The starting design is a 113-residue nanobody directed at a DUF6933 domain-containing protein from Rubricoccaceae.

Target: MRGRLAPGPPPEVGSLGTWYANVVPLPYPGRSVVLFMAADAMLSVVAPGRSLGTTLPVFQHRVPRLLHRLGLPEAWAEAKARDLADIHIARAGAETLDRRVLGTMNDAAVQIRYDAEAAGAFERLDLDAVEDGLADVPLGALGYSSPAETVVRVARGERSGEERSGG

Starting design: DVQLVESGGGLVQPGGSLRLSCAASESFFRPRAMAWYRQGPGEQRELVAVITITGRTEYADSVKGRFTISRDNAKNMVYLLMSNLRPEDTAVYYCNRGRRGPWGQGTQVTVSS

Predicted structure:
Amino acid sequence: MRGRLAPGPPPEVGSLGTWYANVVPLPYPGRSVVLFMAADAMLSVVAPGRSLGTTLPVFQHRVPRLLHRLGLPEAWAEAKARDLADIHIARAGAETLDRRVLGTMNDAAVQIRYDAEAAGAFERLDLDAVEDGLADVPLGALGYSSPAETVVRVARGERSGEERSGG
Amino acid sequence: DVQLVESGGGLVQPGGSLRLSCAASESFFRPRAMAWYRQGPGEQRELVAVITITGRTEYADSVKGRFTISRDNAKNMVYLLMSNLRPEDTAVYYCNRGRRGPWGQGTQVTVSS
């Protein structure tokens, strides 16, 4: 029995939360990315492609790389990468998706398309820079912190509030 | 390389109004949300207001209902309309597209009797 997409579990304390995905068409013929956004931190990863199935492995690889670029400890980033091995990506249902997440994903999609237009060609689009830029935006949903600041605070709270092995 | 210039500050009495402007280069302005920050003497820079690419706005609690952020994407301009100003609003005001530099020189707002 293959699991269906869940309507979105409750946010977990000290986690990145549920990941949501949406396809973002780029201003190039036949090109898209899938935008993945963590609900609690509003952290974004983008992967080239048009479907969840083809982009999921890229997403799983890119999450720990983004966390490393944000300066998080390698042990913490690898722990979060392991959490992704059994991940269920939620699709929005009106009764389960925070409207702040929907608005933030829409803004991110617009920003991605502008970055793509500025790059001028898919081969020149720097996905690391796109992800870093999205991570730096202060958001009201995060109490005017950025996704980057929020993830750092989560990582520090887990390390300072618990006797964590490995990290 | 100059990417943004803040202007419109000045001396104003309590209860007064000012409109701040931020002129940004096209490359700096796109593709980001824009925000206003302020920094009083000896204080850390704090977020005042944010406006997203799509026009959604958020405000710090201390200014909500008194300040309005807006943007003109065709002119690469961001504005902060400040009403019912208080002495606590005295600060240098900065605009930016996030929390990391580069920063402009800012524009001084002084609210005094």
């Amino acid at each position: 029995m293959r699991g269906r997409l869940a309507p979105g579990p409750p946010p977990e304390v000290g986690s990145l939360g549920t990941w949501y995905a949406n396809v973002v068409p780029l201003p190039y013929p036949g090109r898209s990315v899938v935008l993945f956004m963590a609900a609690d931190a509003m952290l974004s990863v983008v992967a080239p492609g048009r479907s969840l199935g083809t982009t999921l492995p890229v997403f799983q690889h890119r999450v720990p790389r983004l966390l490393h670029r944000l300066g998080l400890p390698e042990a913490w980033a690898e722990a979060k990468a392991r959490d992704l091995a059994d991940i269920h990506i939620a699709r929005a249902g009106a009764e389960t998706l925070d409207r702040r997440v929907l608005g933030t994903m829409n803004d991110a999609a617009v920003q991605i398309r502008y970055d793509a237009e500025a790059a001028g060609a898919f081969e020149r689009l720097d996905l690391d820079a796109v992800e870093d830029g999205l991570a730096d935006v202060p958001l009201g949903a995060l109490g005017y912190s950025s996704p980057a600041e929020t993830v750092v605070r989560v990582a520090r709270g887990e390390r300072s509030g618990e006797e964590r092995s490995g990290g | 390389d100059v990417q943004l210039v803040e202007s419109g500050g000045g001396l104003v009495q309590p209860g007064g109004s000012l409109r701040l402007s931020c002129a940004a280069s096209e490359s700096f302005f796109r593709p980001r949300a824009m925000a206003w920050y302020r920094q009083g003497p000896g204080e850390q820079r704090e977020l005042v207001a944010v406006i997203t690419i799509t026009g959604r706005t958020e405000y710090a609690d201390s200014v909500k209902g008194r300040f309005t952020i807006s943007r003109d994407n065709a002119k690469n301009m961001v504005y902060l309309l400040m009403s019912n100003l208080r002495p606590e609003d005295t600060a240098v005001y900065y605009c930016n597209r996030g929390r990391r530099g580069p920063w402009g020189q800012g524009t001084q707002v002084t609210v005094s009797s």

All structures and binding outcomes here are computer predictions rather than measurements. Residues are numbered sequentially along each chain, not by an antibody scheme.

The binder's CDR1 and CDR2 lie against a helical face of the target. Binder P31 rests on target Y114, I53 covers V110 and Y114, and R32 lies along Q111 and forms a salt bridge with D115. Binder T52 and T54 hydrogen-bond to target D107, which also pairs with R56. Binder L47 and Y59 meet Y144 in a target loop, while in CDR3, R99 forms a salt bridge with target E149 and R100 leans on D136. Each mutant is made from, and compared with, the incumbent, meaning the best design so far.

## Mutant 1: P31M and G101E

The takeaway for P31M with G101E is that predicted binding deteriorates. Binder P31 sits on target Y114 in the incumbent and G101 has no stable partner; the mutant cannot be placed reliably. Methionine may be too long for the site, or glutamate may be repelled by the acidic surface facing CDR3.

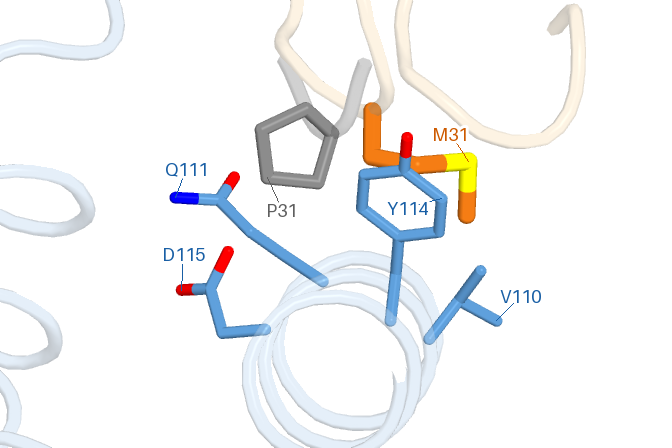
P31M beside target V110, Q111, Y114 and D115, with the old side chain gray, the new one orange and target residues blue. Here and below, any dashes link polar atoms that lie close in one sampled model; only those that persist from model to model count as bonds in the text.

## Mutant 2: R32N and V50F

Note that R32N with V50F weakens predicted affinity. No dependable bound arrangement emerges. Asparagine is short and neutral, so it cannot reproduce the salt bridge from binder R32 to target D115. Phenylalanine may also overfill the space where V50 grazes target P138.

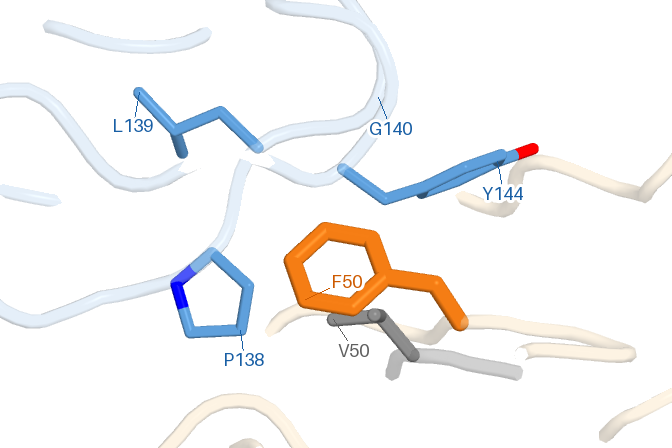
V50F with target P138, L139, G140 and Y144.

## Mutant 3: P31G and I53W

P31G with I53W is predicted to render the binder far more potent at binding the target. Binder W53 covers target V110 and Y114 as isoleucine does, but offers a broader ring to this hydrophobic patch. G31 gives up proline's close fit on Y114 and only brushes the helix. Further away, binder R99 gains a backbone hydrogen bond to target D136 and contact with P138.

Removing proline may make room for tryptophan and let the binder settle, although neither swap is tested alone. Both carry forward in the new incumbent.

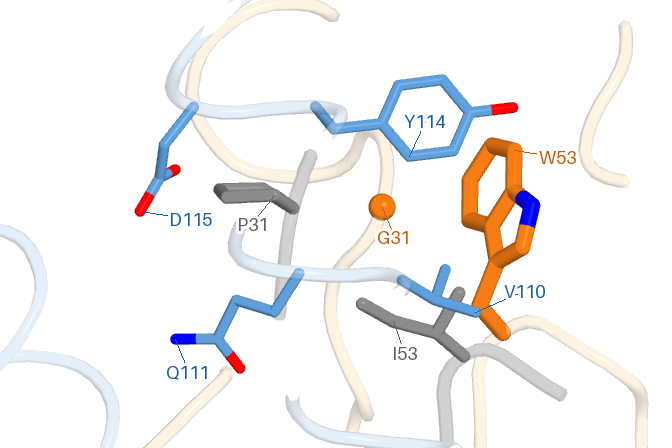
I53W and P31G with target V110, Q111, Y114 and D115.

## Mutant 4: W53M, Y59D and G98K

Consider W53M, Y59D and G98K, which together greatly worsen modelled binding. Binder M53 still meets target V110 and Y114, and D59 keeps the backbone hydrogen bond to Y144. K98 presses on target D136, which glycine only skims, and binder E58 gains contact with G140 and Y144, but R99 loses a backbone hydrogen bond to D136. The added contacts apparently cannot offset a smaller surface at position 53 and a disturbed CDR3.

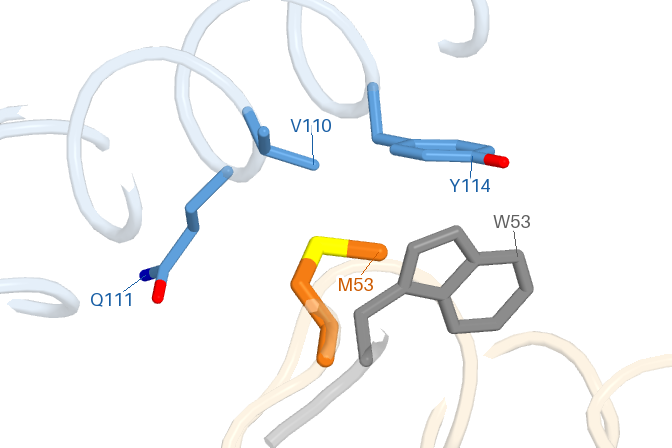
W53M with target V110, Q111 and Y114.

## Mutant 5: R30Y and R97F

For R30Y with R97F, the upshot is a steep fall in predicted binding. In the incumbent, binder R30 lies on target Y114 and pairs with E117, while R97 just reaches P138. The swaps replace flexible, positive side chains with rigid rings, but the mutant's placement is too uncertain to show which matters.

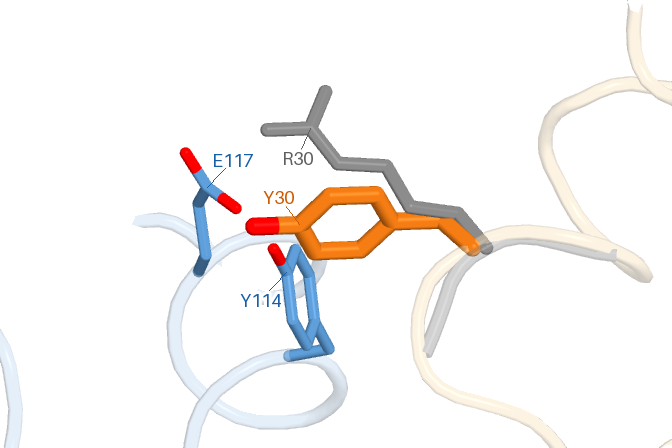
R30Y, overlaid on the earlier design's pose, with target Y114 and E117.

## Mutant 6: R56I and R100G

R56I with R100G sharply weakens computed affinity. Binder I56 loses arginine's salt bridge to target D107 and finds no replacement. G100 keeps the backbone hydrogen bond to target D136 but forfeits the side-chain packing and salt bridge. Both aspartates lose a polar partner, which plausibly explains the drop.

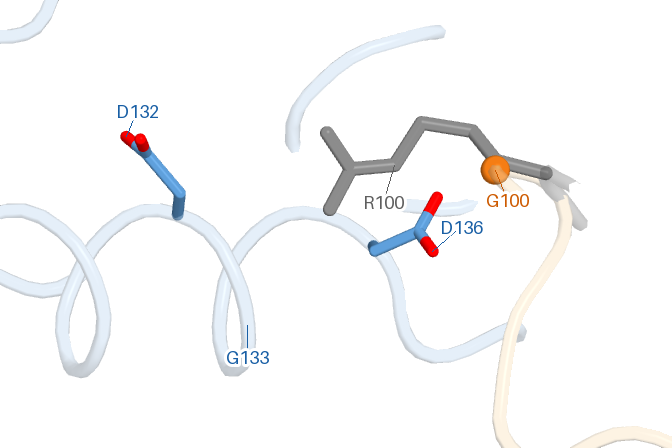
R100G with target D132, G133 and D136.

## Mutant 7: G31L and R56G

G31L with R56G is expected to make the binder much less potent. The complex is not resolved with confidence. Leucine adds bulk where binder G31 skims target V110, Q111 and Y114, and glycine at 56 cannot form a salt bridge with target D107. Crowding and lost charge pairing could both contribute.

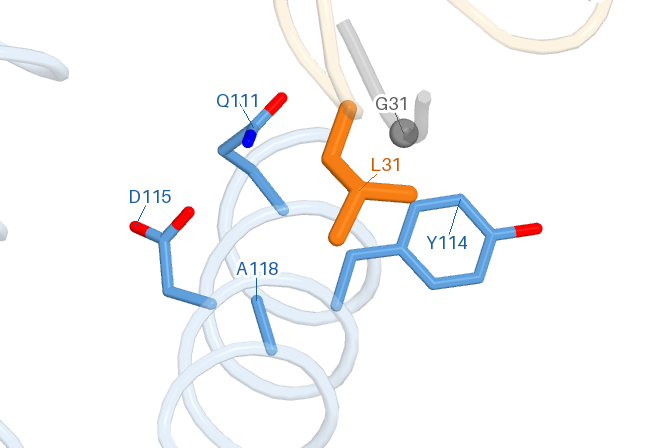
G31L with target Q111, Y114, D115 and A118.

## Mutant 8: R97V and G98Y

Take R97V with G98Y, which severely worsens predicted binding. Binder R97 and G98 make only glancing contact with target P138, and G98 with D136, yet the mutant has no reliable docking position. Lost contacts explain little here; the swaps may instead distort the base of CDR3.

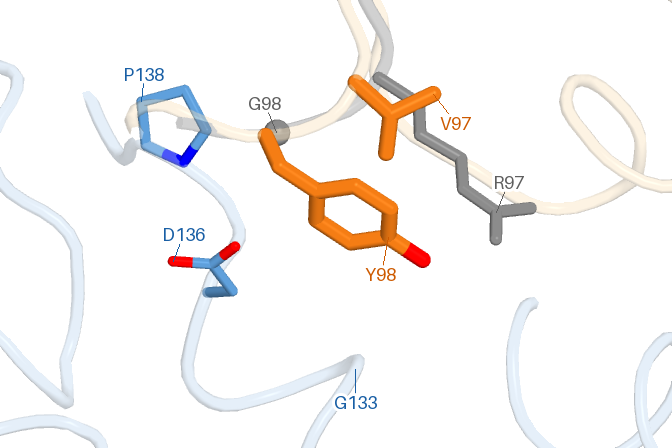
G98Y and R97V with target G133, D136 and P138.

## Mutant 9: G31I and W53F

The result for G31I with W53F is that modelled binding deteriorates greatly. Isoleucine puts a branched side chain where binder G31 approaches the target helix, and phenylalanine offers less surface than W53 to target V110 and Y114. With no trustworthy structure for the mutant, either explanation remains tentative.

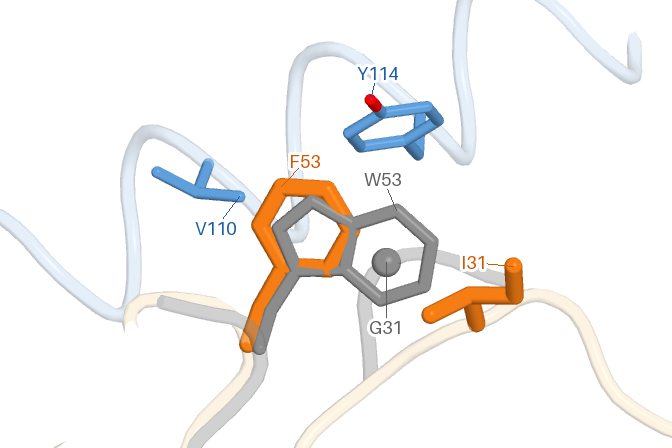
G31I and W53F, overlaid on the earlier design's pose, with target V110 and Y114.

## Mutant 10: A33P and Y59K

Note that A33P with Y59K leaves predicted affinity about as it is. Binder P33 sits more fully on target V137 than alanine does, without evident net benefit. K59 retains the hydrogen bond to target Y144, which uses the binder backbone and so presumably does not require a ring. Neither swap is kept.

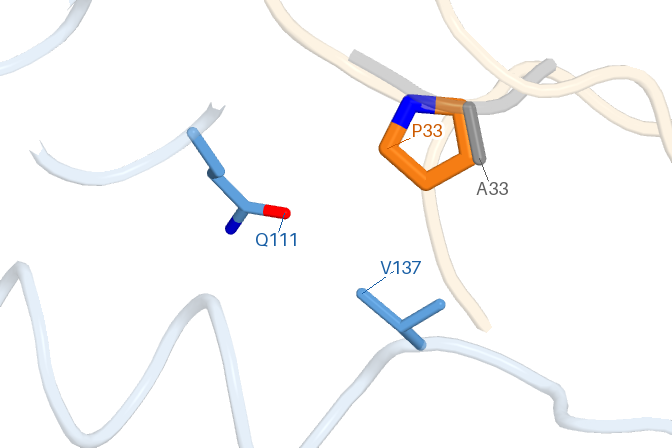
A33P with target Q111 and V137.

## Mutant 11: W53L, G98K and R99W

W53L, G98K and R99W are predicted to leave the binder far less potent. In the incumbent, binder R99 hydrogen-bonds to target D136 and the Y144 backbone, lies against P138 and forms a salt bridge with E149. Tryptophan cannot supply that charge. Leucine also shrinks the cover over target V110 and Y114, and lysine adds bulk near D136. The mutant has no well-defined pose, and these possible costs cannot be separated.

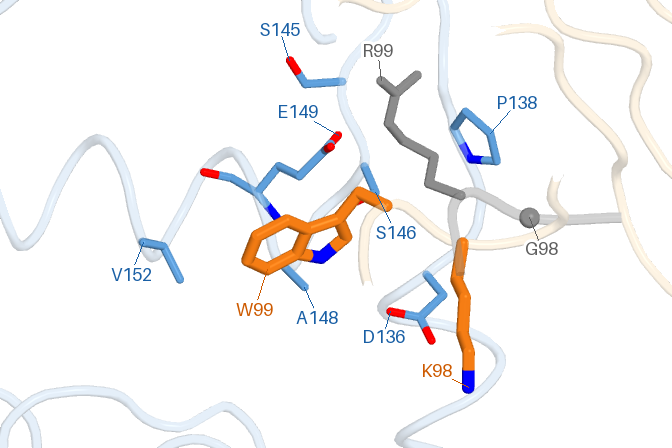
R99W and G98K with target residues including D136, P138, S146 and E149.

## Mutant 12: G31W, V50L and R97W

Consider G31W, V50L and R97W, which make computed binding much worse. Each enlarges a binder residue that only lightly meets the target, G31 at the helix and V50 and R97 at P138. No convincing complex results. Crowding at position 31 would fit the earlier mutants, but no single swap can be blamed.

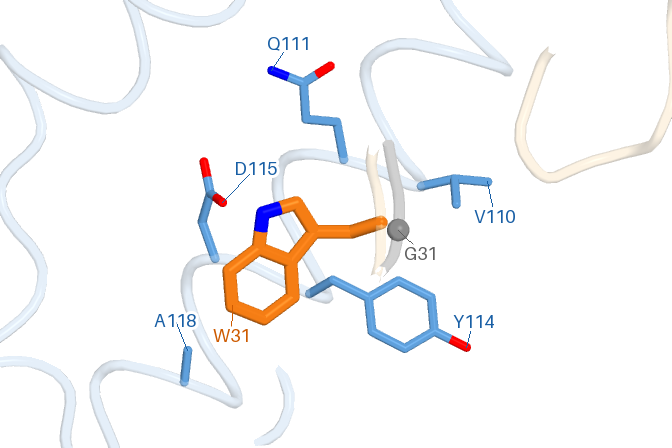
G31W, overlaid on the earlier design's pose, with target V110, Q111, Y114, D115 and A118.

## Mutant 13: R32K, R99K and R100S

The takeaway for R32K, R99K and R100S is that predicted binding improves. Binder K32 preserves arginine's contacts with target Q111 and D115, and K99 preserves the network with D136, P138, Y144 and E149. S100 keeps the backbone bond to target D136 and replaces the packing and salt bridge with a side-chain hydrogen bond. Binder R30 loses its salt bridge to target E117.

The contacts alone do not explain the gain, though smaller side chains may satisfy the same acidic partners with less strain. All three swaps pass into the new incumbent.

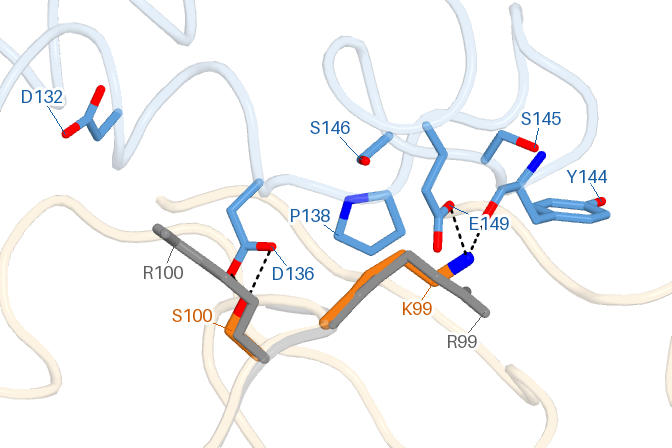
R99K and R100S with target residues including D136, P138, Y144 and E149.

## Mutant 14: R30N, K32R and T52Y

R30N, K32R and T52Y leave modelled affinity essentially unchanged. Binder N30 still rests on target Y114, R32 keeps lysine's contacts with Q111 and D115, and Y52 adds L139 to threonine's contact with D107. These positions appear to allow some variety, unless opposing effects cancel. The incumbent stays.

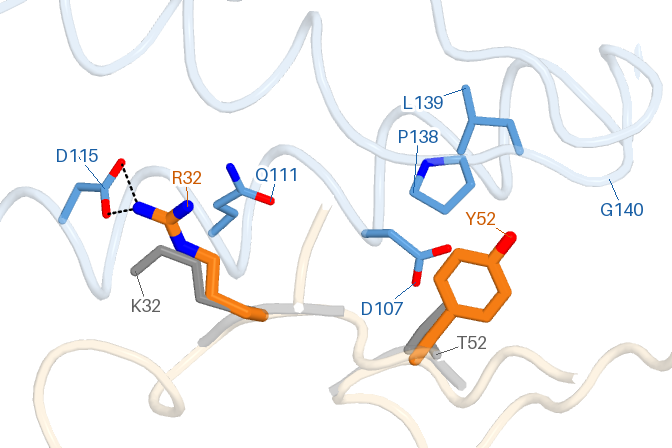
K32R and T52Y with target residues including D107, Q111, D115 and L139.

## Mutant 15: Y59F and S100K

Y59F with S100K is expected to leave the binder about as potent as the incumbent. Binder F59 retains the backbone hydrogen bond to target Y144, suggesting that the tyrosine hydroxyl is dispensable. K100 keeps the backbone bond to target D136 and trades serine's side-chain hydrogen bond for packing. The pair is not adopted.

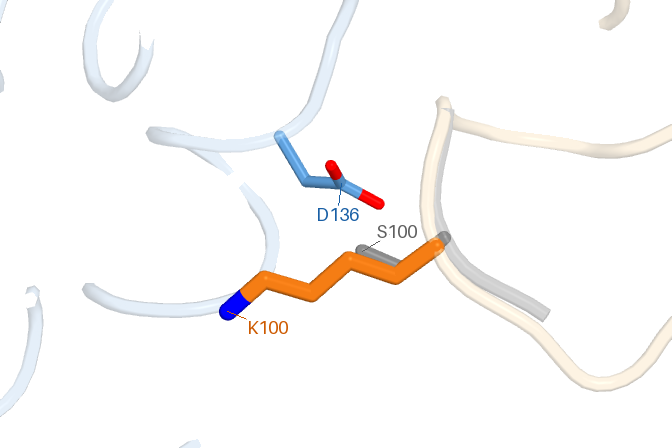
S100K with target D136.

## Mutant 16: R30E, G31Q and G98L

Take R30E, G31Q and G98L, which drastically worsen predicted binding. The mutant's position on the target is uncertain. Glutamate replaces binder R30 on target Y114, bringing negative charge near E117, and side chains replace the glycines that skim the helix and the target loop at D136 and P138. Repulsion and crowding are both plausible.

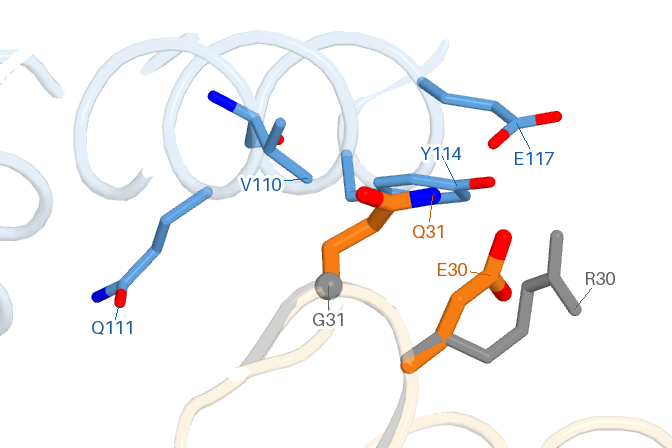
G31Q and R30E, overlaid on the earlier design's pose, with target V110, Q111, Y114 and E117.

## Mutant 17: V50L and Y59F

For V50L with Y59F, the upshot is better predicted binding. Binder L50 settles against target P138, which valine scarcely reaches. F59 loses the backbone hydrogen bond and only grazes target Y144, and binder T52 comes away from D107.

Closer hydrophobic contact with the proline ring is the likeliest source of the gain, since Y59F also appears in a neutral mutant, but V50L is not isolated. The result also suggests that the tryptophans account for the loss in mutant 12. Both swaps carry forward.

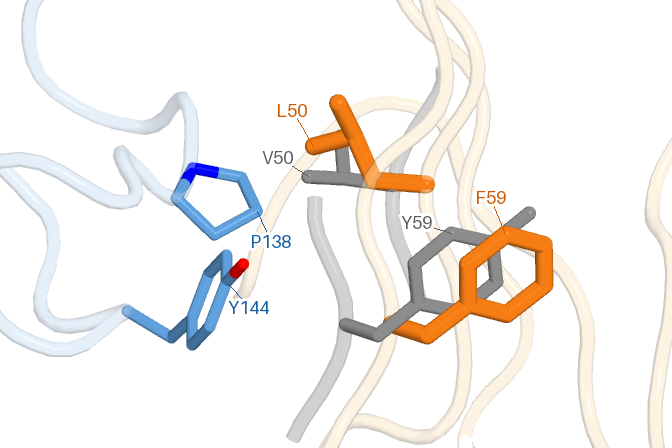
V50L and Y59F with target P138 and Y144.

## Mutant 18: G31F and K32R

Note that G31F with K32R greatly weakens computed affinity. The mutant cannot be docked with any certainty. Arginine at binder position 32 engages target Q111 and D115 in earlier designs, just as lysine does. Suspicion therefore falls on phenylalanine, a large ring where G31 lies close to target V110, Q111 and Y114.

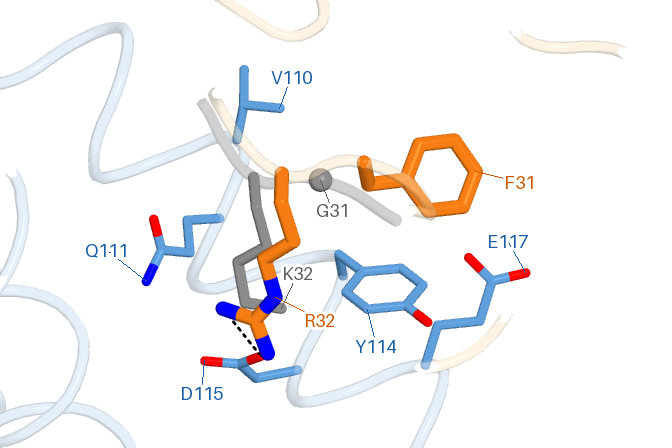
G31F and K32R with target V110, Q111, Y114, D115 and E117.

## The final design and what the target favors

The best design is mutant 17, which carries P31G, R32K, V50L, I53W, Y59F, R99K and R100S. It is predicted to bind far better than the start, and its interface is modelled with confidence.

Final design: DVQLVESGGGLVQPGGSLRLSCAASESFFRGKAMAWYRQGPGEQRELVALITWTGRTEFADSVKGRFTISRDNAKNMVYLLMSNLRPEDTAVYYCNRGKSGPWGQGTQVTVSS

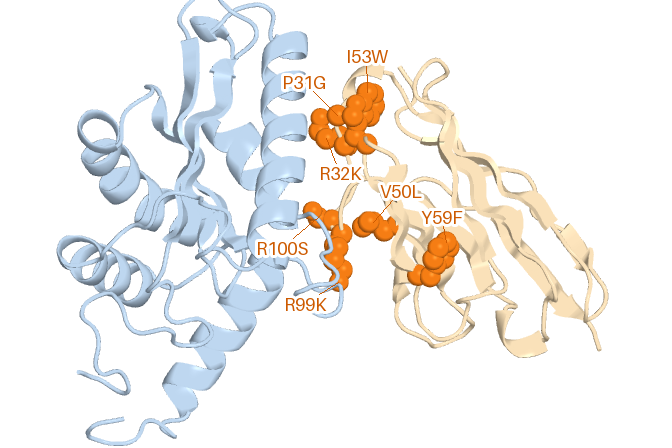
The final complex, with the target pale blue, the binder pale orange and side chains that differ from the start as orange spheres.

The predictions favor hydrophobic cover at two sites. Target V110 and Y114 are best served by tryptophan at binder position 53 together with glycine at 31, with R30 also resting on Y114. Target P138 appears to suit leucine at binder position 50, while binder L47 spans P138 and Y144, and E58 hydrogen-bonds to Y144.

Around these sites, the predictions favor positive side chains at binder positions 32, 56 and 99, facing target D115, D107 and E149 respectively. Lysine or arginine makes the salt bridge at 32 and 99, and arginine does so at 56. Binder position 100 suits a polar partner for target D136, for which serine is enough, and position 59 is comparatively tolerant.

The changes to avoid, all seen only alongside other swaps, are bulky replacements for binder G31 or G98, smaller residues at 53, hydrophobic replacements for R97 and loss of positive charge at 32, 56 or 99.